Mutating a nanobody against a tail protein from a viral metagenome

The target is a tail protein from a viral metagenome, possibly a single domain of it.

Target sequence: MSLYFNWTTSNIVAATSTTVGVEADLGENCDFVQVILPALNSCTISVQVSDQSSGTFQALGSSITTATTTGAYSTMFKLGGYRYIKIICSAAQSNATIKVRGMKI

Starting nanobody, numbered sequentially: QVQLAESGGGLVQPGGSLRLSCSASGGDFSDYVMGWYRQAPGKQRELVASIAAGYGSYTNYADSVKGRFTISRDNVEKRVYLEMNNLKPEDTAVYYCNAGDSYYQYWGQGTQVTVSS

Computed backbone of the complex, before any changes:
Amino acid sequence: MSLYFNWTTSNIVAATSTTVGVEADLGENCDFVQVILPALNSCTISVQVSDQSSGTFQALGSSITTATTTGAYSTMFKLGGYRYIKIICSAAQSNATIKVRGMKI
Amino acid sequence: QVQLAESGGGLVQPGGSLRLSCSASGGDFSDYVMGWYRQAPGKQRELVASIAAGYGSYTNYADSVKGRFTISRDNVEKRVYLEMNNLKPEDTAVYYCNAGDSYYQYWGQGTQVTVSS
């Protein structure tokens, strides 16, 4: 039985180098996270996960690469049952938010 | 859509302090990631400080201002602040308030800060 959770946001707080998104709470342990990205400075996008709020975050085993300043797009990451995530940008970014939503299959 | 207006700039002596304020109207203020940038004549605009949406639990600072500047936000009054202490001549610039969401960046008109003897 599939369940879609509510949209929430992960914050991209501008920095001068690698930009670590603020923890987002998907509301429940989720198998996937859907992500809507704004236009960003060219970089790779990856996800860190944790089983606890404000806990230790660890890299997810694979990443999806984004390298565009021209437009927003939607993508999805396989989580394998995590509730708390951070979005990692490999380069400096301006202030932005990223819409995220968990899905449980 | 949000509109931003800065205030609190001025002329101050080295070692002095200023507090910049940025008022926001329109949109849901707590949804915006906020920041301060500055631009000195002949230089590129640079990040000074940034603060996460919501209660602002996460902040970043440029290395040149760490320990001297503090960014904060007040979601009730819809304002972002930059407390600037121990000001130096190299802090002289136009300071711009910035907001970002999932679609756009928004900028204020800027406020001049001059640090001179």
């Amino acid at each position: 039985m599939s369940l879609y959770f509510n949209w929430t946001t992960s914050n991209i707080v501008a920095a001068t180098s690698t930009t670590v998104g603020v923890e987002a709470d998907l509301g429940e342990n989720c198998d996937f996270v859907q992500v809507i990205l704004p236009a960003l400075n060219s970089c790779t996008i990856s996800v860190q996960v944790s089983d606890q709020s404000s806990g230790t975050f660890q890299a997810l085993g694979s990443s999806i690469t984004t390298a565009t300043t021209t437009g927003a797009y939607s993508t999805m990451f396989k989580l394998g049952g995590y509730r708390y995530i951070k979005i990692i940008c490999s380069a400096a970014q301006s202030n932005a938010t990223i819409k995220v939503r968990g899905m449980k299959i | 859509q949000v509109q931003l207006a800065e205030s609190g700039g001025g002329l101050v002596q080295p070692g002095g302090s200023l507090r910049l304020s940025c008022s926001a109207s329109g949109g849901d203020f707590s949804d915006y990631v906020m920041g301060w940038y500055r631009q000195a004549p002949g230089k590129q605009r640079e990040l000074v400080a940034s603060i996460a949406a919501g209660y602002g639990s996460y902040t970043n600072y440029a290395d040149s201002v760490k320990g001297r500047f503090t960014i904060s936000r007040d979601n009730v009054e819809k304002r972002v602040y930059l407390e600037m202490n121990n000001l130096k001549p190299e802090d002289t610039a136009v300071y711009y308030c910035n907001a970002g969401d999932s679609y756009y960046q928004y900028w204020g008109q800027g406020t001049q800060v001059t640090v001179s003897s």

All structures and outcomes here are computed predictions, untested by experiment.

The first trial changes Tyr58 to Asp in the nanobody's CDR2, where the ring rests against target Val13 and Val22. The predicted effect on binding is strongly negative compared with the starting design, our initial reference. No reliable binding arrangement emerges, probably because a short, charged side chain covers valines poorly.

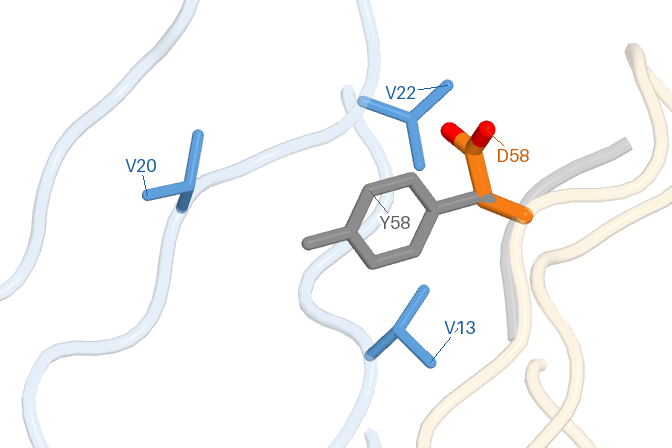
Tyr58 to Asp overlaid on the reference pose near target Val13, Val20 and Val22, with the old side chain gray, the new orange and the target blue. The close-ups each come from a single predicted structure, whose polar contacts are dashed; the text counts only contacts that most of the models share.

Next, Tyr58 goes to Phe together with Val33 to Ala. Val33, in CDR1, sits against target Asn11, Val13 and Asn95. In the prediction, the pair appears to impair binding severely, and the complex becomes uncertain. Ala may leave a cavity, or the Tyr hydroxyl may matter; this trial cannot separate the two.

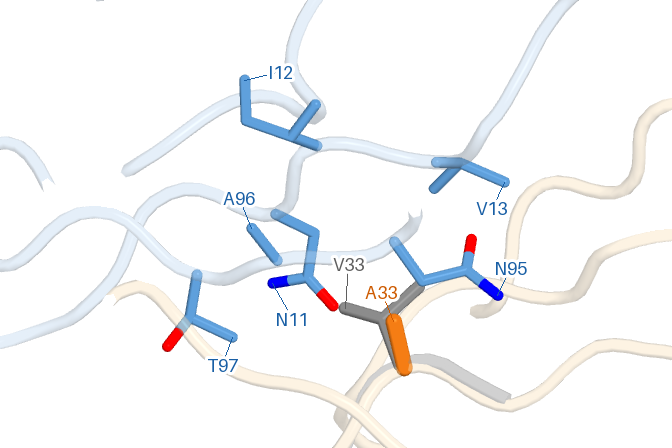
Val33 to Ala overlaid on the reference pose near target Asn11, Val13 and Asn95.

In CDR3, Ser102 goes to Gly. This serine hydrogen bonds to target Thr97 through both backbone and side chain, and leans on target Lys99. One would expect the variant to bind much more weakly than the reference. It has no dependable pose, plausibly because Gly removes the hydroxyl and loosens the loop.

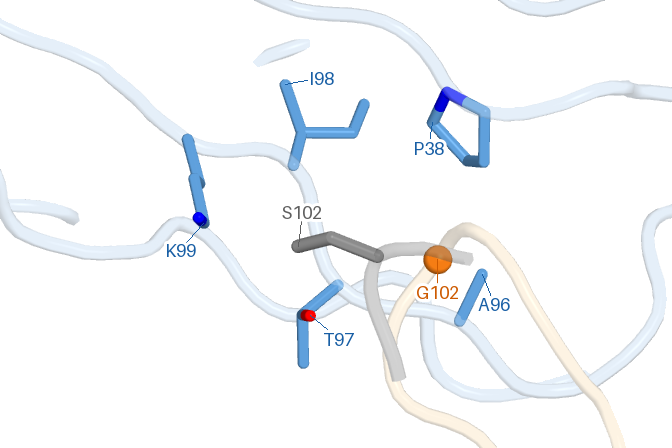
Ser102 to Gly overlaid on the reference pose near target Thr97 and Lys99.

Ile51 to Trp changes a CDR2 residue that only grazes target Val13. The computed effect is strongly negative, with no convincing placement on the target. This position usually faces the nanobody's core, so a bulky indole might displace the neighbors that make contact.

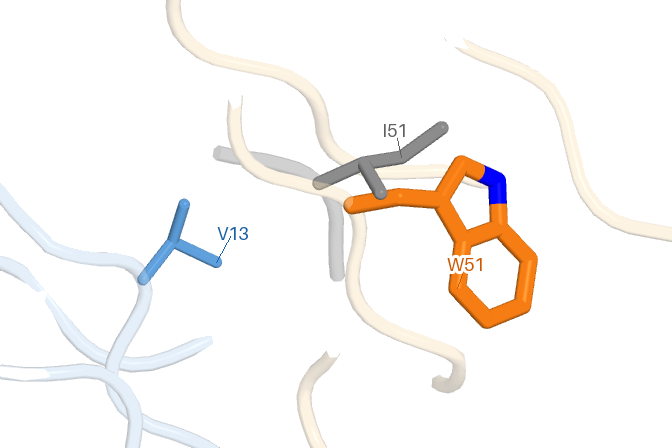
Ile51 to Trp beside target Val13.

Val33 to Met alters the side chain lying against target Asn11, Val13 and Asn95. It appears to weaken predicted binding greatly, leaving the pose unresolved. Met is still hydrophobic, but its longer, flexible chain may not fit the space Val fills.

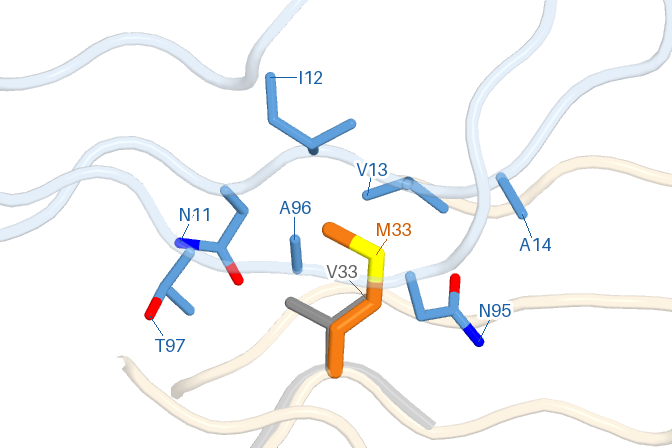
Val33 to Met overlaid on the reference pose near target Asn11, Val13 and Asn95.

Gly100 to His adds a side chain where CDR3 brushes target Asn95, Ala96 and Thr97. One would expect far weaker binding than with the reference. No trustworthy complex results, suggesting that the loop passes too close for a ring or needs glycine's backbone freedom.

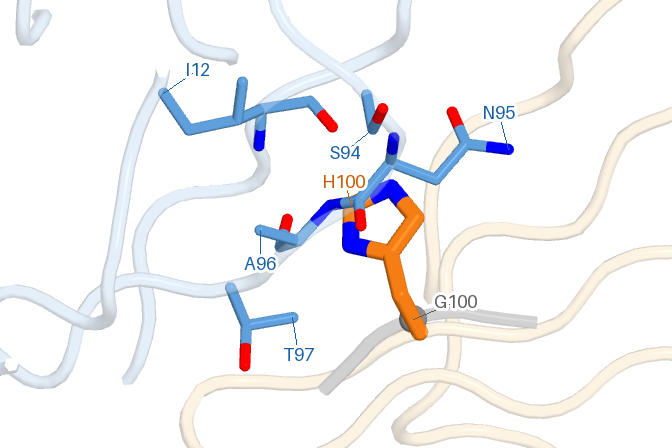
Gly100 to His overlaid on the reference pose near target Asn95, Ala96 and Thr97.

The next trial combines Asn98 to Gln and Ser102 to Trp in CDR3. The original residues hydrogen bond to target Asn95 and Thr97, respectively. The modelled effect is strongly negative, and the placement is unreliable. Gln could overshoot its partner and Trp could crowd the surface, but neither mutation is isolated.

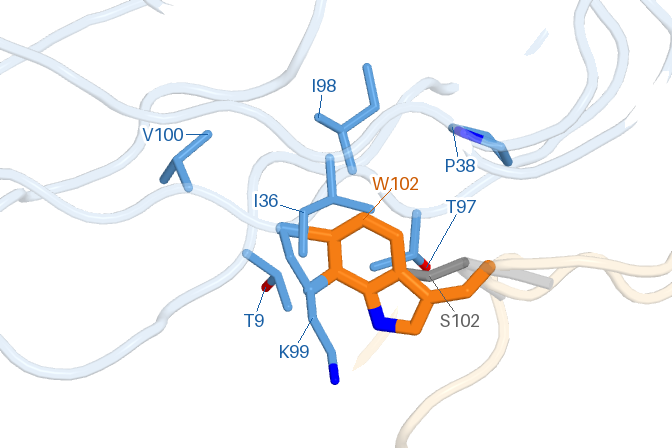
Ser102 to Trp near target Pro38, Thr97 and Lys99.

Tyr103 to Asp replaces a CDR3 ring that makes only glancing contact with target Pro38 and Lys99. It appears to improve predicted binding, and the variant becomes the reference. Asp103 has no persistent target contact, and the nanobody's Ser102 loses its side-chain hydrogen bonds to target Thr97, so the contacts do not explain the gain. Longer-range attraction to target Lys99 is one possibility.

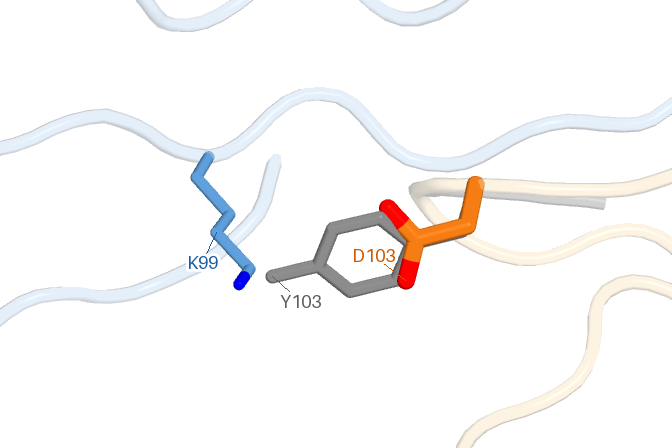
Tyr103 to Asp beside target Lys99.

With Asp103 in place, Val33 goes to Ile and Gln105 to Asn. Val33 contacts target Asn11, Val13 and Asn95, while Gln105 in CDR3 hydrogen bonds to the backbone of that same Asn95. One would expect this variant to bind much more weakly, and it finds no settled pose. Ile may be too large or Asn too short.

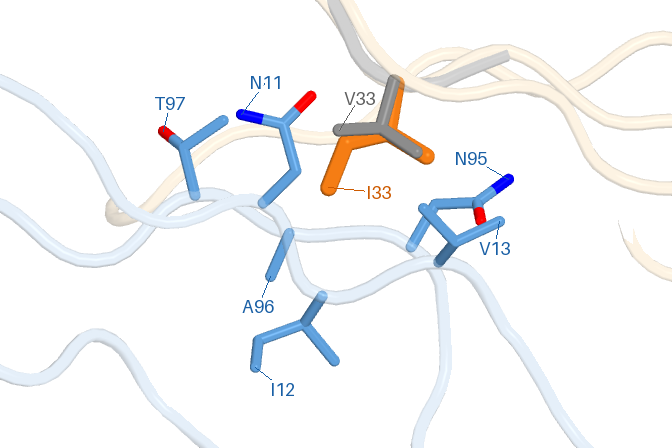
Val33 to Ile overlaid on the reference pose near target Asn11, Val13 and Asn95.

Asp31 to Asn, in CDR1, is paired with Ser102 to Gly. Asp31 just reaches target Thr97, while Ser102 bonds to it through its backbone and touches target Lys99. The predicted effect is strongly negative, without a credible pose. Gly102 alone was damaging in the starting design and could account for this, leaving the role of Asn31 unknown.

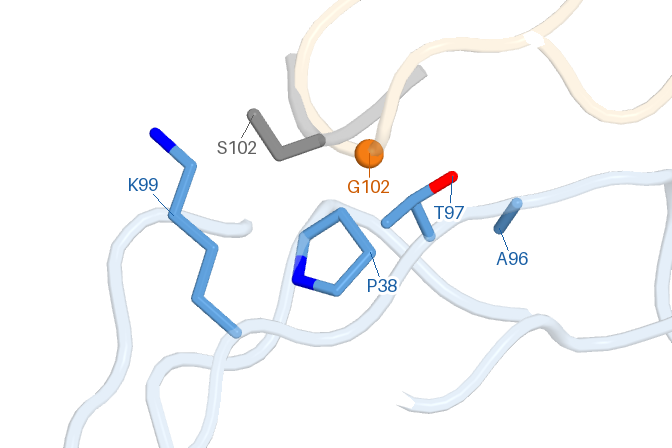
Ser102 to Gly near target Pro38, Thr97 and Lys99.

Ser50 to Ile changes a CDR2 residue that nestles against target Ala14 and hydrogen bonds to its backbone. The mutation appears to reduce modelled binding sharply, and no clear arrangement remains. Ile cannot make that side-chain bond and probably crowds the site.

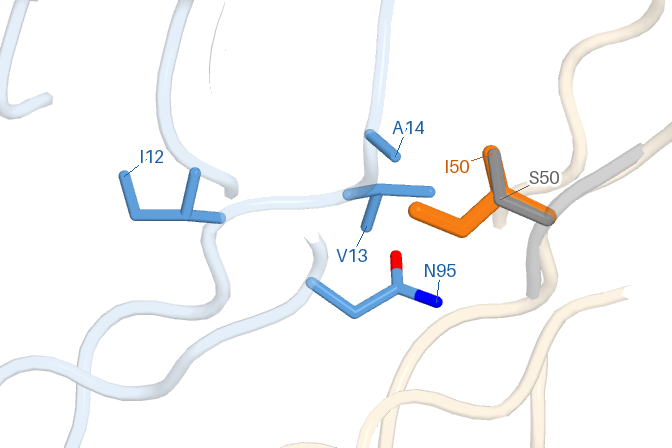
Ser50 to Ile overlaid on the reference pose near target Val13 and Ala14.

Asp28 to Thr involves a CDR1 residue with no lasting target contact. One would expect the variant to bind about as tightly as the reference, which is kept. Thr makes no lasting contact either, so the position seems to lie outside the interface.

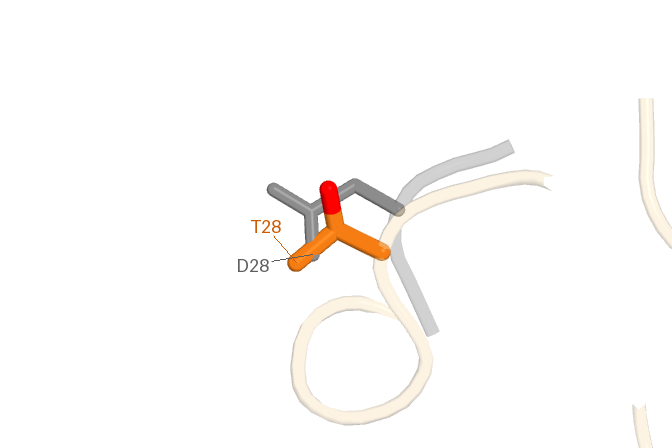
Asp28 to Thr, with no target residue close enough to be drawn.

Gly35 to Ser comes at the end of CDR1, in faint contact with target Asn95. The computed effect is strongly negative, and the pose is doubtful. Even a small side chain may take up room that the target's asparagine needs.

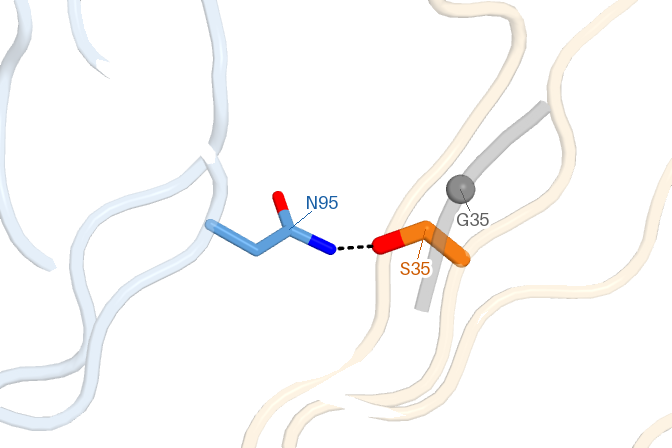
Gly35 to Ser beside target Asn95.

Ser102 to Pro is tried with Gln105 to Asn, changing residues that hydrogen bond to target Thr97 and Asn95, respectively. Together they appear to impair predicted binding greatly, with no reliable complex. Pro lacks a backbone NH and restricts the loop, while Asn has less reach than Gln. Either could be responsible.

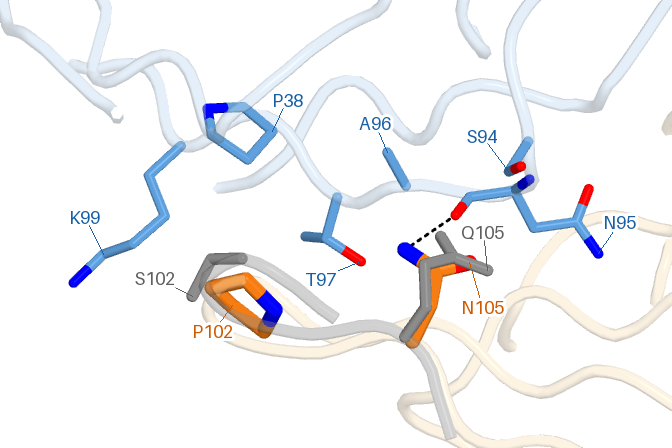
Ser102 to Pro and Gln105 to Asn near target Asn95, Thr97 and Lys99.

In CDR2, Ser50 goes to Gly and Tyr58 to Leu. The serine bonds to target Ala14, and the tyrosine covers target Val13 and Val22. One would expect much weaker binding than with the reference, and the placement is again uncertain. The lost hydroxyl of Ser50, the lost flat ring, or both may be the cause.

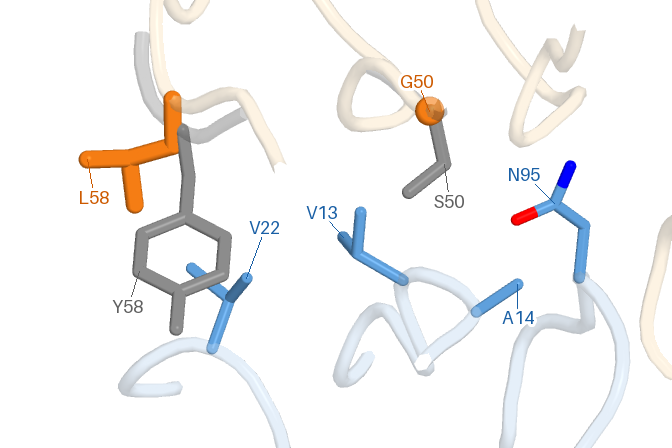
Ser50 to Gly and Tyr58 to Leu overlaid on the reference pose near target Val13, Ala14 and Val22.

Asp31 to Glu is combined with Asp101 to Ile. Asp31 skims target Thr97, and Asp101 in CDR3 forms a backbone-to-backbone hydrogen bond with it. The predicted effect is positive, and both mutations join Asp103 in the reference. Glu31 and Ile101 only brush Thr97, but Ser102 now makes the backbone-to-backbone bond. Asp103 also settles against target Pro38 and hydrogen bonds to the backbone of target Ala39. CDR3 seems to sit differently, though this trial cannot say which mutation moves it.

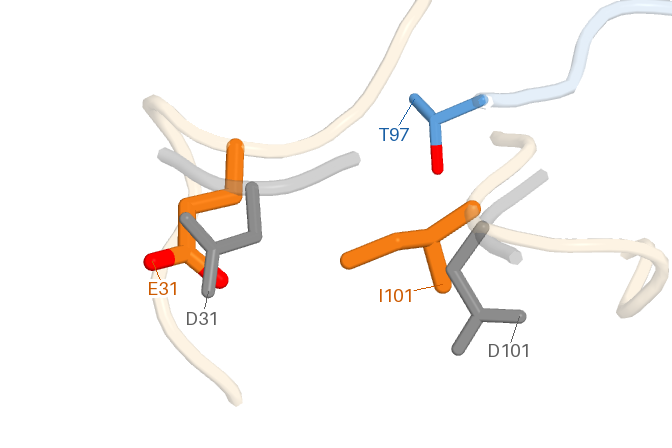
Asp31 to Glu and Asp101 to Ile, shown with target Thr97.

Glu31 to Asp shortens the side chain that grazes target Thr97, leaving Ile101 in place. This appears to weaken predicted binding greatly, so Glu31 stays. Asp31 makes the same slight contact, which leaves the difference unexplained. Still, Glu31 evidently matters to the prediction when Ile101 is present, and Ile101 alone does not account for the previous gain.

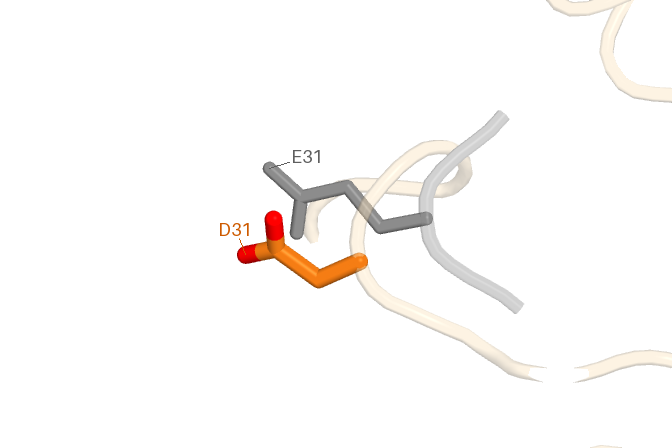
Glu31 to Asp, with no target residue near enough to be drawn.

The best design overall carries Asp31 to Glu, Asp101 to Ile and Tyr103 to Asp. It is predicted to bind far better than the start, with moderate confidence in its interface.

Final sequence: QVQLAESGGGLVQPGGSLRLSCSASGGDFSEYVMGWYRQAPGKQRELVASIAAGYGSYTNYADSVKGRFTISRDNVEKRVYLEMNNLKPEDTAVYYCNAGISDYQYWGQGTQVTVSS

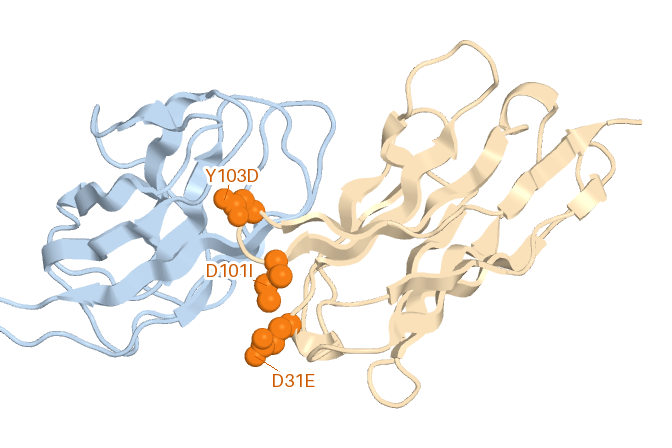
The final complex, with the target pale blue, the nanobody pale orange and the side chains that differ from the start as orange spheres.

Along the target's stretch from Asn11 to Ala15, the predictions favor a close fit: compact Val at nanobody position 33, a small hydroxyl at 50 for the Ala14 backbone, and Tyr58 over target Val13 and Val22. The nanobody's Leu47, Ala52, Ala53 and Asn60 also hold this stretch, though they were never varied.

Target Asn95 takes hydrogen bonds from the nanobody's Met34 backbone and the amides of Asn98 and Gln105, with glycine favored nearby at 35 and 100. Ser102 holds target Thr97 through its backbone, and Asp103 reaches target Pro38 and Ala39.

The predictions argue against added bulk at nanobody positions 33, 35, 50, 51 and 100, Asp at 58, and Gly at 102. They favor keeping that central fit and adjusting its edges, with Asp at 103 and Glu31 paired with Ile101.